Student: The target is a fibronectin type III domain protein from Archangiaceae: MDNLGPTVAITSPANGSSVFLSTAIQATAADNNAVTQVVFYDGATVIGTDTSAPYSLNWSTLFVSKGQHTLTARATDSAGNVTTSAPVVVTVH

The starting nanobody is: QVQLQESGGGSVQAGGSLKLSCAASGRTFNIFRMGWFRQAPGQDREFVATIAWLGGTDYADSVKGRFTISRDNAKNTGYLQMNSLKPEDTAVYYCAALRYSDDSQNNYSVYWGQGTQVTVSS

A model of the two together, with the target as the first chain:
């Protein structure tokens, strides 16, 4: 019986950092069952999905307001378990 | 290639309204975001509003409560309803679209329209 959900964390950008133009959002995710996807969020808005490691998104800040944005990554494993990462707050200039 | 065509610009008096349209054609599959930007003479192009495929929106503080972005995904067309217009809103308004490649969401391209003039008289 596999009741453990995946682990997931955003590894870049750093919490509290500033972002100009674009940045790679990078995440690690792991599980006893295969991780099937990582979905990246800005607040409640999906900003991208990656289905294979290494999990990353080339995030353009052209299409976001200036100021603070809260990023999360949500990992799903093959058993359907879902885990959301700790938030990373960035400032878009 | 995606081509964007803006329409709906023009001249109005302060307090008036305009609705801009941005029609996308060409390889329009996987347009993930559409947005509006504006540029007044002698100023940098600034963000106005954006809408994601699933409807999440974001606005510049200067237009919140007055402008509303929307999109019709079946028509590959975005809209910007501009109410309570002020002379400060005078600018060329540009539509932009972000399209993912067909292979993955890690790669995207940004496309720009040619712009439409909005002039707000006091």
């Amino acid at each position: 019986m596999d009741n453990l959900g995946p682990t997931v964390a955003i590894t870049s950008p750093a919490n509290g950092s500033s972002v100009f133009l674009s940045t790679a959002i990078q995440a690690t995710a792991a599980d006893n069952n295969a991780v099937t996807q990582v979905v990246f969020y800005d607040g409640a808005t999906v900003i991208g999905t990656d289905t294979s490691a290494p999990y990353s998104l080339n995030w353009s800040t052209l299409f976001v307001s200036k100021g603070q944005h809260t990023l999360t990554a949500r990992a799903t494993d093959s058993a359907g378990n879902v885990t959301t990462s700790a938030p990373v707050v960035v400032t878009v200039h | 290639q995606v081509q964007l065509q803006e329409s709906g610009g023009g001249s109005v008096q302060a307090g008036g309204s305009l609705k801009l349209s941005c029609a996308a054609s060409g390889r329009t599959f996987n347009i993930f975001r559409m947005g509006w930007f504006r540029q007044a003479p002698g100023q940098d192009r600034e963000f106005v509003a954006t809408i994601a495929w699933l409807g999440g929106t974001d606005y510049a503080d200067s237009v919140k409560g007055r402008f509303t972005i929307s999109r019709d995904n079946a028509k590959n067309t975005g809209y910007l309803q501009m109410n309570s217009l002020k002379p400060e809103d005078t600018a060329v308004y540009y539509c932009a679209a972000l399209r993912y490649s067909d292979d993955s969401q890690n790669n995207y391209s940004v496309y720009w329209g040619q712009g439409t003039q909005v002039t707000v008289s006091s």

Tutor: Every structure and binding outcome here is a computer prediction, not a measurement.

Student: Numbering each chain sequentially, take the binder substitutions p.Gly56Leu, p.Tyr59Thr and p.Gln105His. In CDR2, Gly56 and Tyr59 graze target Thr45 and Ser65; in CDR3, Gln105 hydrogen-bonds to the target's Thr49 backbone. Would binding stay the same?

Tutor: No, it is predicted to decrease. No reliable pose emerges, and any of the three could be responsible. The starting design remains the reference for comparison.

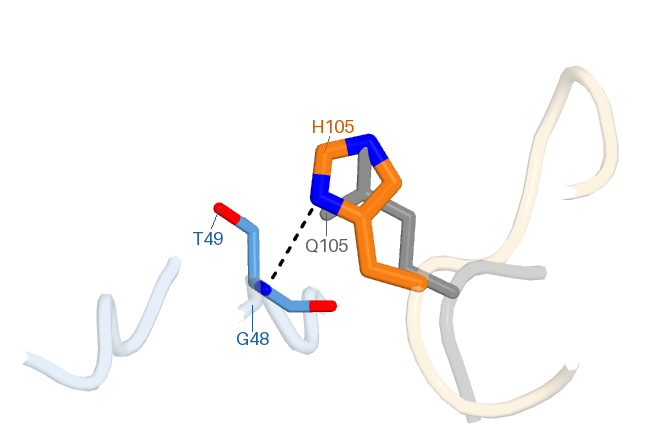
Position 105 in p.Gln105His near target Gly48 and Thr49, with the old side chain gray, the new one orange and the target blue. In every panel, a dashed line is a polar contact in that particular model; only those that persist from model to model count as bonds in the text.

Student: Gly35 in CDR1 just brushes target Phe63. Does p.Gly35Arg gain affinity?

Tutor: No, predicted affinity drops sharply, and the complex has no dependable pose. A long, charged side chain probably cannot fit beside that hydrophobic ring.

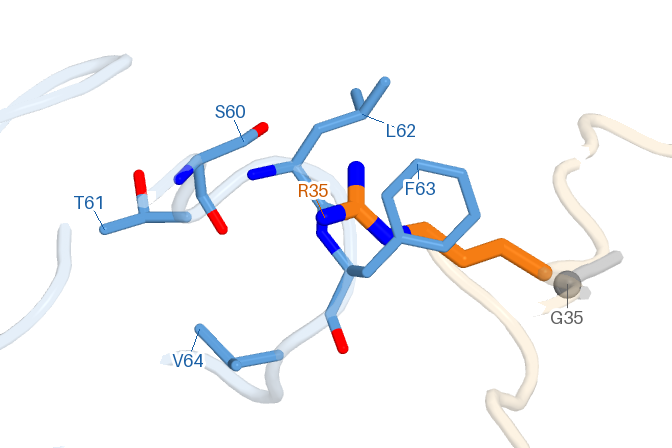
The p.Gly35Arg variant laid onto the reference pose, near target Ser60 through Val64.

Student: Asp58 in CDR2 hydrogen-bonds to target Ser65, side chain and backbone, while Tyr108 in CDR3 rests against target Asn58 and Ser60. Are p.Asp58Phe and p.Tyr108Thr likely to hurt?

Tutor: Yes, badly, by prediction. The pose becomes uncertain. Phenylalanine cannot make aspartate's hydrogen bonds and threonine covers less surface than tyrosine, so either could matter.

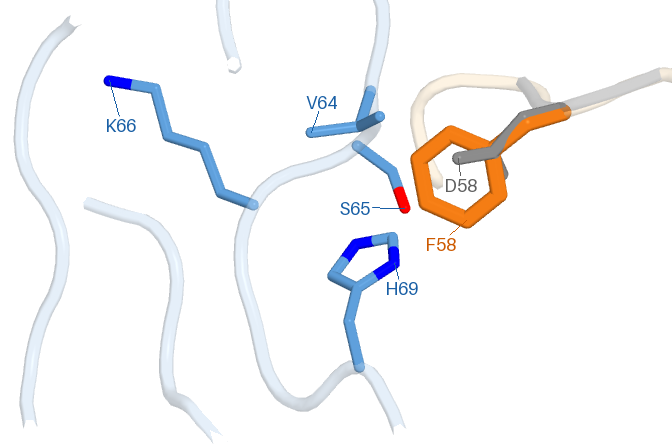
Substitution p.Asp58Phe overlaid on the reference pose, near target Val64, Ser65, Lys66 and His69.

Student: Asn106 in CDR3 makes a backbone hydrogen bond to target Asn58. If p.Asn106Met were the only difference, would binding be unchanged?

Tutor: No, it is expected to increase. Met106 keeps that bond and lies along the target strand at Ser56, Leu57 and Asn58, while binder Gln105 gains a bond to the target's Ser56 backbone. The flexible, nonpolar side chain probably buries more surface. This variant becomes the reference.

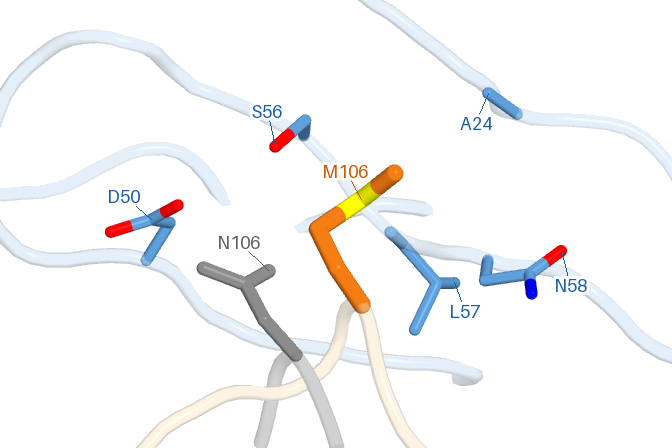
Substitution p.Asn106Met beside target Ala24, Asp50, Ser56, Leu57 and Asn58.

Student: Phe29 in CDR1 has no lasting target contact, and Met106 has those strand contacts. Do p.Phe29Ser and p.Met106Asn raise affinity?

Tutor: No, modelled affinity falls steeply, with no credible pose. Giving up the methionine's packing plausibly contributes, though its share is not isolated.

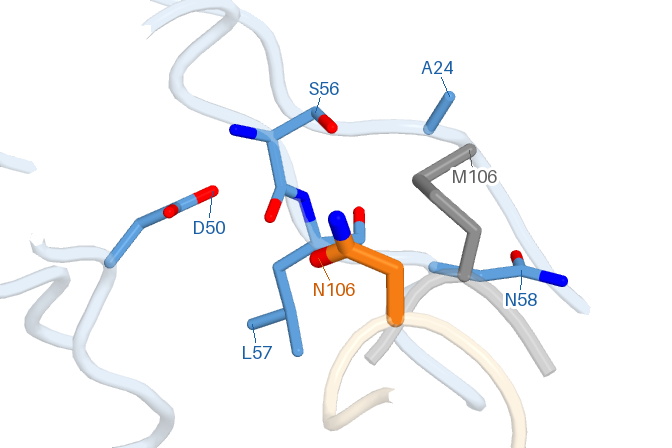
Substitution p.Met106Asn placed on the reference pose, near target Ala24, Asp50 and Ser56 through Asn58.

Student: Thr50 in CDR2 now both touches target Phe63 and hydrogen-bonds to its backbone. Tyr59 grazes target Ser65, and Tyr108 covers target Asn58 and Ser60. Would p.Thr50Val, p.Tyr59Glu and p.Tyr108Ser do harm?

Tutor: Yes, a large loss is predicted, and the binder finds no clear placement. Valine lacks threonine's hydroxyl and serine lacks tyrosine's ring, but the effects cannot be separated.

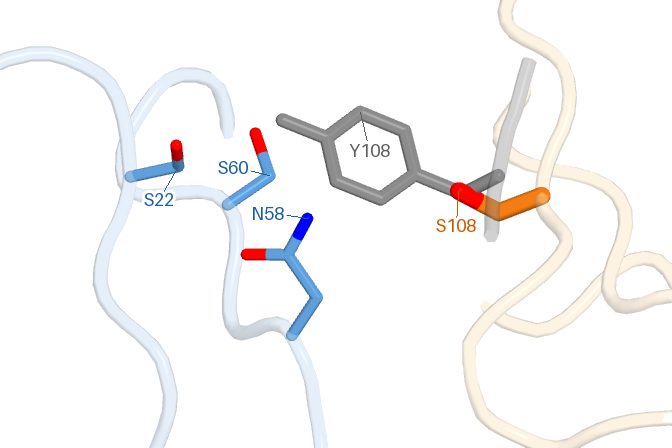
Substitution p.Tyr108Ser on the reference pose, near target Ser22, Asn58 and Ser60.

Student: Ala96 in CDR3 sits against target Phe63. With p.Ala96Val and p.Tyr108Ser, again replacing the ring over target Asn58 and Ser60, would binding hold steady?

Tutor: No, computed binding is much weaker, again without a trustworthy pose. Losing Tyr108 is a recurring suspect, although valine may also crowd target Phe63.

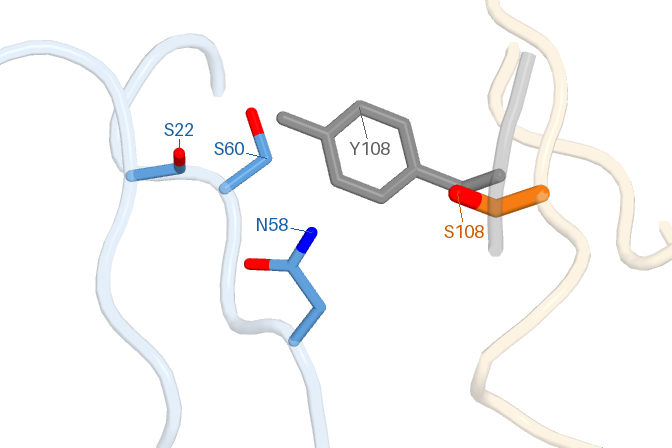
Substitution p.Tyr108Ser from this variant, overlaid near target Ser22, Asn58 and Ser60.

Student: Phe32 in CDR1 has no stable contact in this reference. Ala96 meets target Phe63, and Val110 in CDR3 meets target Leu62 and Phe63. Do p.Phe32Asn, p.Ala96Gly and p.Val110Ile gain affinity?

Tutor: Yes, predicted affinity improves. Asn32 hydrogen-bonds to the target's Ile47 backbone, Gly96 hardly reaches target Phe63, and Ile110 keeps both hydrophobic contacts. Binder Leu54 also picks up target Val46, and binder Gln105 bonds to target Asp50. The binder may seat better overall, though no single substitution can take the credit. All three enter the reference.

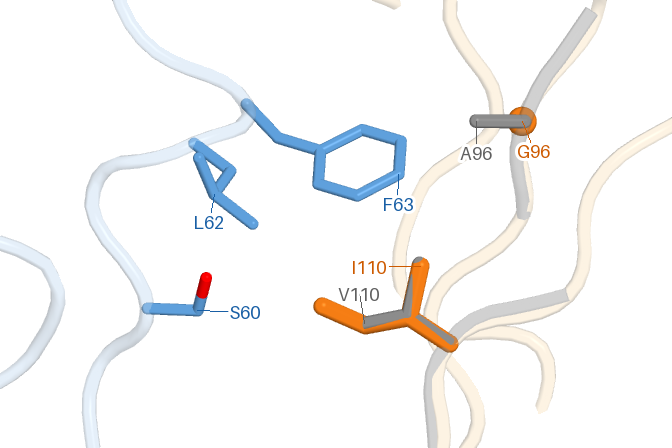
Substitutions p.Val110Ile and p.Ala96Gly around target Ser60, Leu62 and Phe63.

Student: Gly35 and CDR3's Ala97 both only skim target Phe63. Are p.Gly35Ser and p.Ala97Val likely to weaken the interaction?

Tutor: Yes, the prediction is weaker. Val97 stays marginal, while Ser35 hydrogen-bonds to the target's Phe63 backbone, and both it and binder Trp112 touch that residue. But binder Phe37 loses target Leu62, Thr50 loses its packing on target Phe63, and Asp58 loses the target's Ser65 backbone. Added bulk seems to displace the target loop.

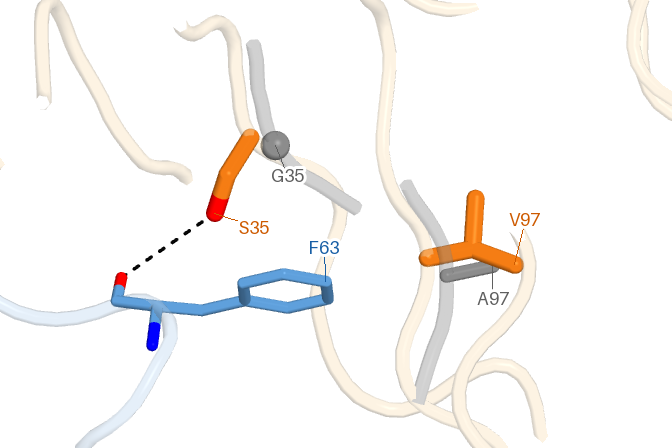
Substitutions p.Gly35Ser and p.Ala97Val beside target Phe63.

Student: Met34 in CDR1 has only a glancing contact with target Phe63. Would p.Met34Arg alone leave binding as it is?

Tutor: No, it is predicted to decline. Arg34 is equally peripheral, so contacts do not explain this. The position usually faces a nanobody's core, where charge may be disruptive.

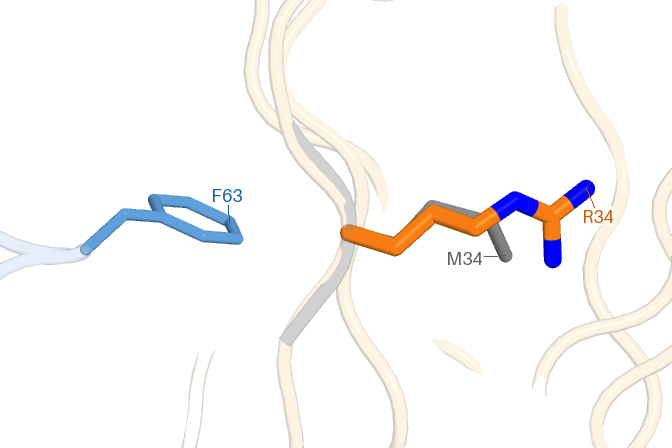
Substitution p.Met34Arg near target Phe63.

Student: Thr50 touches and bonds to target Phe63. Gln105 now lies against target Gly48 and Leu57 and hydrogen-bonds with target Thr49, Asp50, Ser56 and Asn58. Do p.Thr50Ser and p.Gln105Asp improve affinity?

Tutor: No, predicted affinity is about the same, so the reference stands. Ser50 preserves threonine's contacts, but Asp105 merely brushes target Asn58. Binder Leu54 leaves target Val46, while binder Asp58 touches target Val64 and nears the like-charged target Asp42. The contacts do not explain why so much loss costs so little.

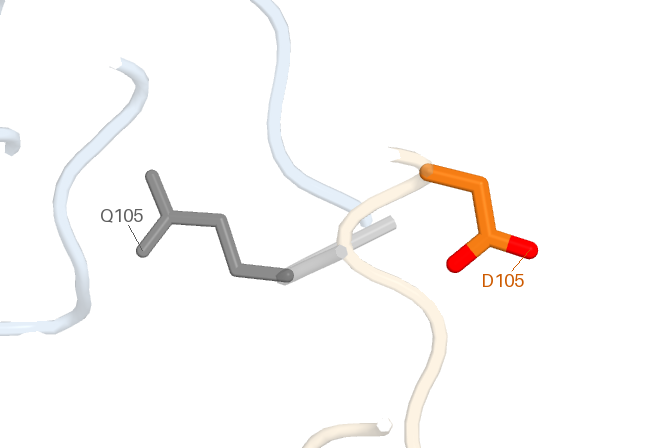
Substitution p.Gln105Asp with the old binder laid onto the new pose, and no target residue close enough to draw.

Student: Gly35 and Gly56 lightly touch target Phe63 and Thr45, respectively. Would p.Gly35Ser with p.Gly56Ser hurt?

Tutor: Yes, severely, in the prediction. Each serine presses against its target neighbor and binder Trp112 reaches target Phe63, but binder Phe37 again loses target Leu62, and Asp58 loses part of its hold on target Ser65. Even small side chains may push the partners out of register.

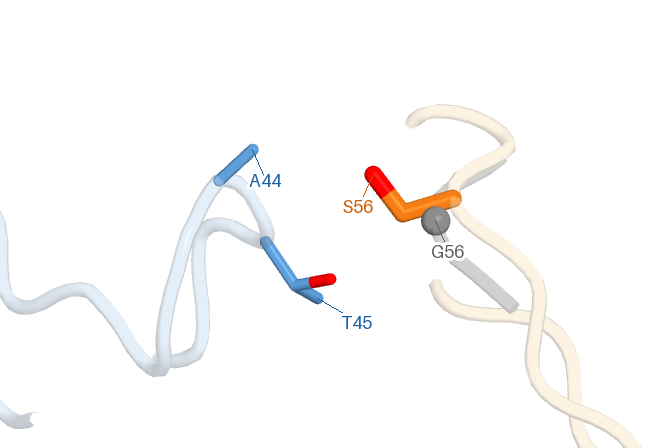
Substitution p.Gly56Ser beside target Ala44 and Thr45.

Student: If p.Gly56Phe, at that light contact with target Thr45, were the only change, would binding be the same?

Tutor: No, it is expected to fall a long way. Phe56 meets target Thr45, but binder Leu54 loses target Val46 and Gln105 loses its bond to target Asp50. Glycine's small size or backbone freedom probably lets CDR2 lie properly.

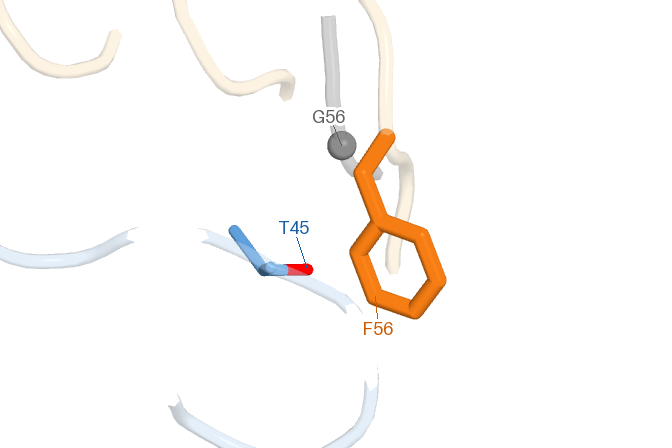
Substitution p.Gly56Phe beside target Thr45.

Student: Thr50 bonds to target Phe63, Gly96 skims it, and Gln105 has its network between target Gly48 and Asn58. Do p.Thr50Trp, p.Gly96Ile and p.Gln105Asn gain affinity?

Tutor: No, computed affinity is far lower, and no pose is convincing. Two bulkier residues may overfill the space for target Phe63, and the shorter asparagine could contribute too.

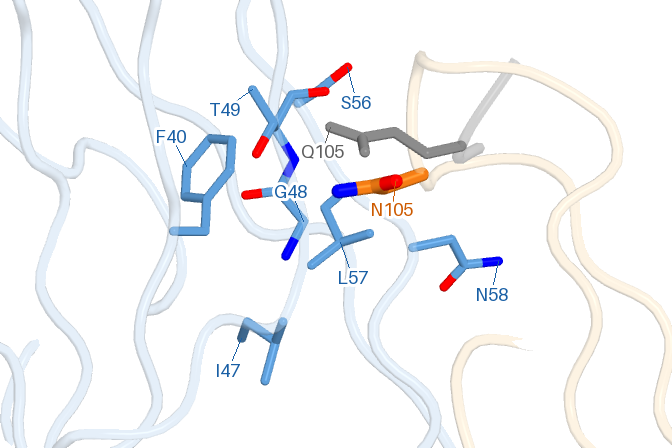
Substitution p.Gln105Asn on the reference pose, near target Phe40, Ile47 through Thr49 and Ser56 through Asn58.

Student: Phe29 still has no lasting contact, and Gln105 has the same network. Are p.Phe29Ser and p.Gln105Thr likely to hurt?

Tutor: No, they are predicted to help. Ser29 stays off the target. Thr105 touches target Asp50 and Leu57 and retains hydrogen bonds with target Asp50, Ser56 and Asn58. Binder Thr50 loses its bond to target Phe63, and binder Asp58 nears target Asp42. Threonine's compact, strand-friendly shape may suit this spot, though an indirect effect of Ser29 is possible. Both join the reference.

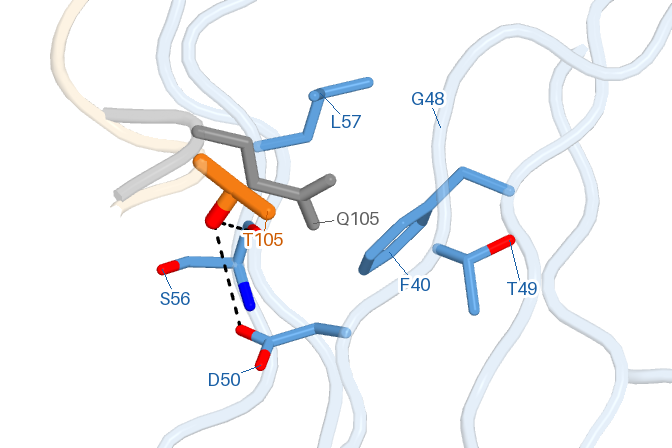
Substitution p.Gln105Thr among target Phe40, Gly48, Thr49, Asp50, Ser56 and Leu57.

Student: Ala52 in CDR2 grazes target Thr45 and Val46, and Tyr108 still covers target Asn58 and Ser60. Would binding be unchanged with p.Ala52Pro and p.Tyr108Asp?

Tutor: No, a major decrease is predicted, with the pose unresolved. Proline may distort CDR2, and aspartate swaps a broad ring for a small charge.

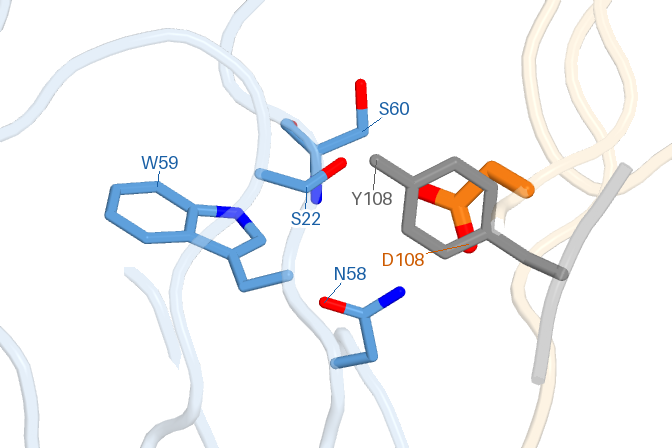
Substitution p.Tyr108Asp near target Ser22, Asn58, Trp59 and Ser60.

Student: Gly35 and Gly56 still skim target Phe63 and Thr45. Tyr100 in CDR3 leans on target Leu57 and bonds to the target's Asn58 backbone. Do p.Gly35Leu, p.Gly56Lys and p.Tyr100Arg raise affinity?

Tutor: No, modelled affinity drops heavily, leaving no reliable pose. Filling both glycine sites could be enough, so this says little about Tyr100 itself.

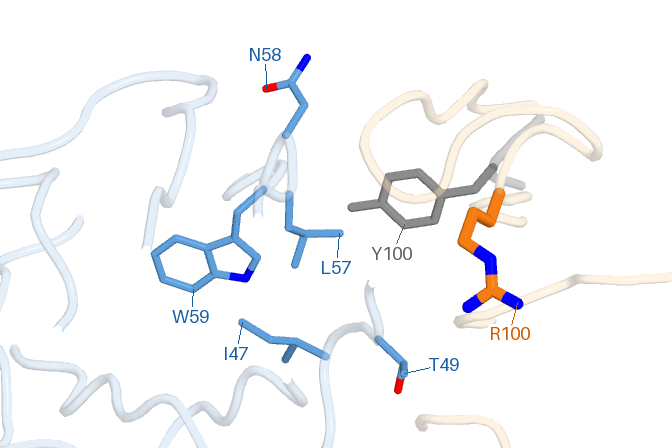
Substitution p.Tyr100Arg on the reference pose, near target Ile47, Thr49, Leu57, Asn58 and Trp59.

Student: Leu54 in CDR2 rests on target Val46, Asp58 bonds to target Ser65, and Ala97 brushes target Phe63. Would p.Leu54Asp, p.Asp58Glu and p.Ala97Gln be damaging?

Tutor: Yes, the predicted damage is large. Asp54 touches target Val46 and bonds to its backbone, Gln97 stays marginal, and binder Leu98 gains target Ser60. Glu58, still near target Asp42, keeps only the backbone bond to target Ser65. That looser grip, or a charge beside valine, may be responsible.

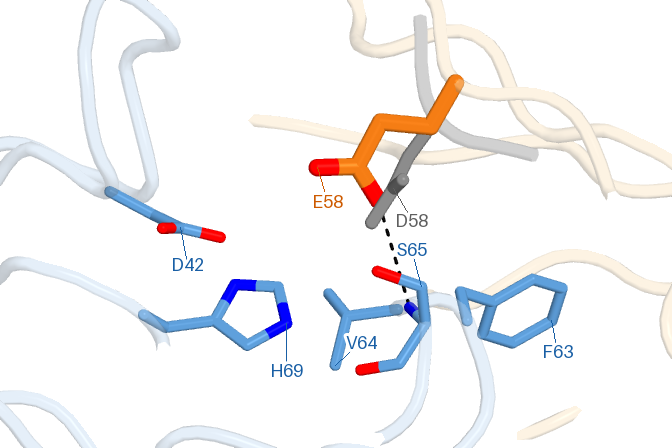
Substitution p.Asp58Glu near target Asp42, Phe63, Val64, Ser65 and His69.

Student: Asp58 bonds to target Ser65 but lies near the negative target Asp42, and Tyr59 grazes target Ser65. Would p.Asp58Asn and p.Tyr59Lys leave binding the same?

Tutor: No, it is predicted to weaken. Asn58 in the binder only brushes target Val64, Ser65 and His69, Lys59 stays peripheral, and binder Thr105 loses its packing on target Asp50. Aspartate's hydrogen bonds seem to outweigh any repulsion, although lysine may share the blame.

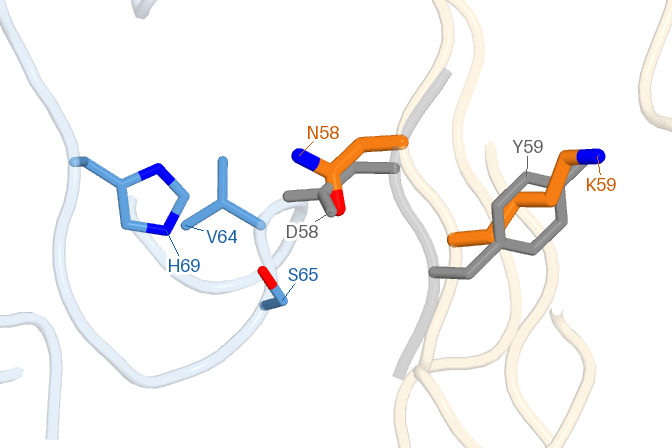
Substitutions p.Asp58Asn and p.Tyr59Lys near target Val64, Ser65 and His69.

Student: Which design is best overall?

Tutor: The one carrying p.Phe29Ser, p.Phe32Asn, p.Ala96Gly, p.Gln105Thr, p.Asn106Met and p.Val110Ile. It has a confidently modelled interface and is predicted to bind far better than the start.

Its sequence is: QVQLQESGGGSVQAGGSLKLSCAASGRTSNINRMGWFRQAPGQDREFVATIAWLGGTDYADSVKGRFTISRDNAKNTGYLQMNSLKPEDTAVYYCGALRYSDDSTMNYSIYWGQGTQVTVSS

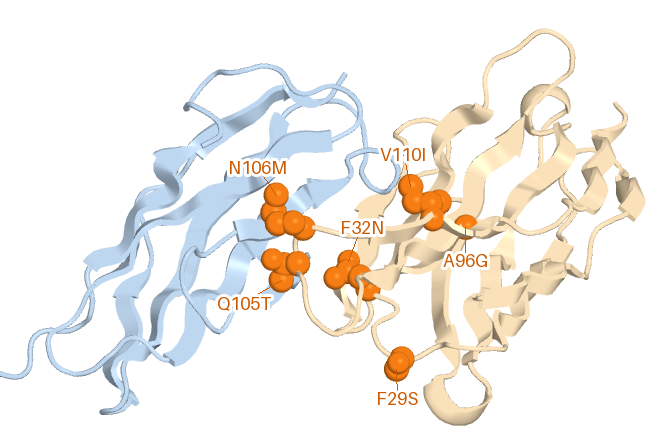
The final complex, with the target pale blue, the binder pale orange and side chains that differ from the start as orange spheres.

Student: What does this target want from a binder?

Tutor: The predictions favor a roomy, largely hydrophobic cradle for the target loop at Leu62 and Phe63, formed by binder Arg33, Thr50, Leu98, Ile110 and the framework's Phe37 and Phe47. Next to it, they favor aspartate at binder position 58, hydrogen-bonding to target Ser65.

Along the target strand from Ser56 to Ser60, they favor backbone hydrogen bonds covered by side-chain packing: compact, polar Thr105, nonpolar Met106, and aromatic Tyr100 and Tyr108. Binder Leu54 and Asn32 engage target Val46 and Ile47. Of these positions, only 106 is supported by a lone substitution.

They disfavor side chains at binder glycines 35 and 56, bulk at 96, arginine at 34, and replacing Asp58 or Tyr108, though much of that evidence comes from combined substitutions. A new contact appears to be worth little if it displaces those that already hold the target.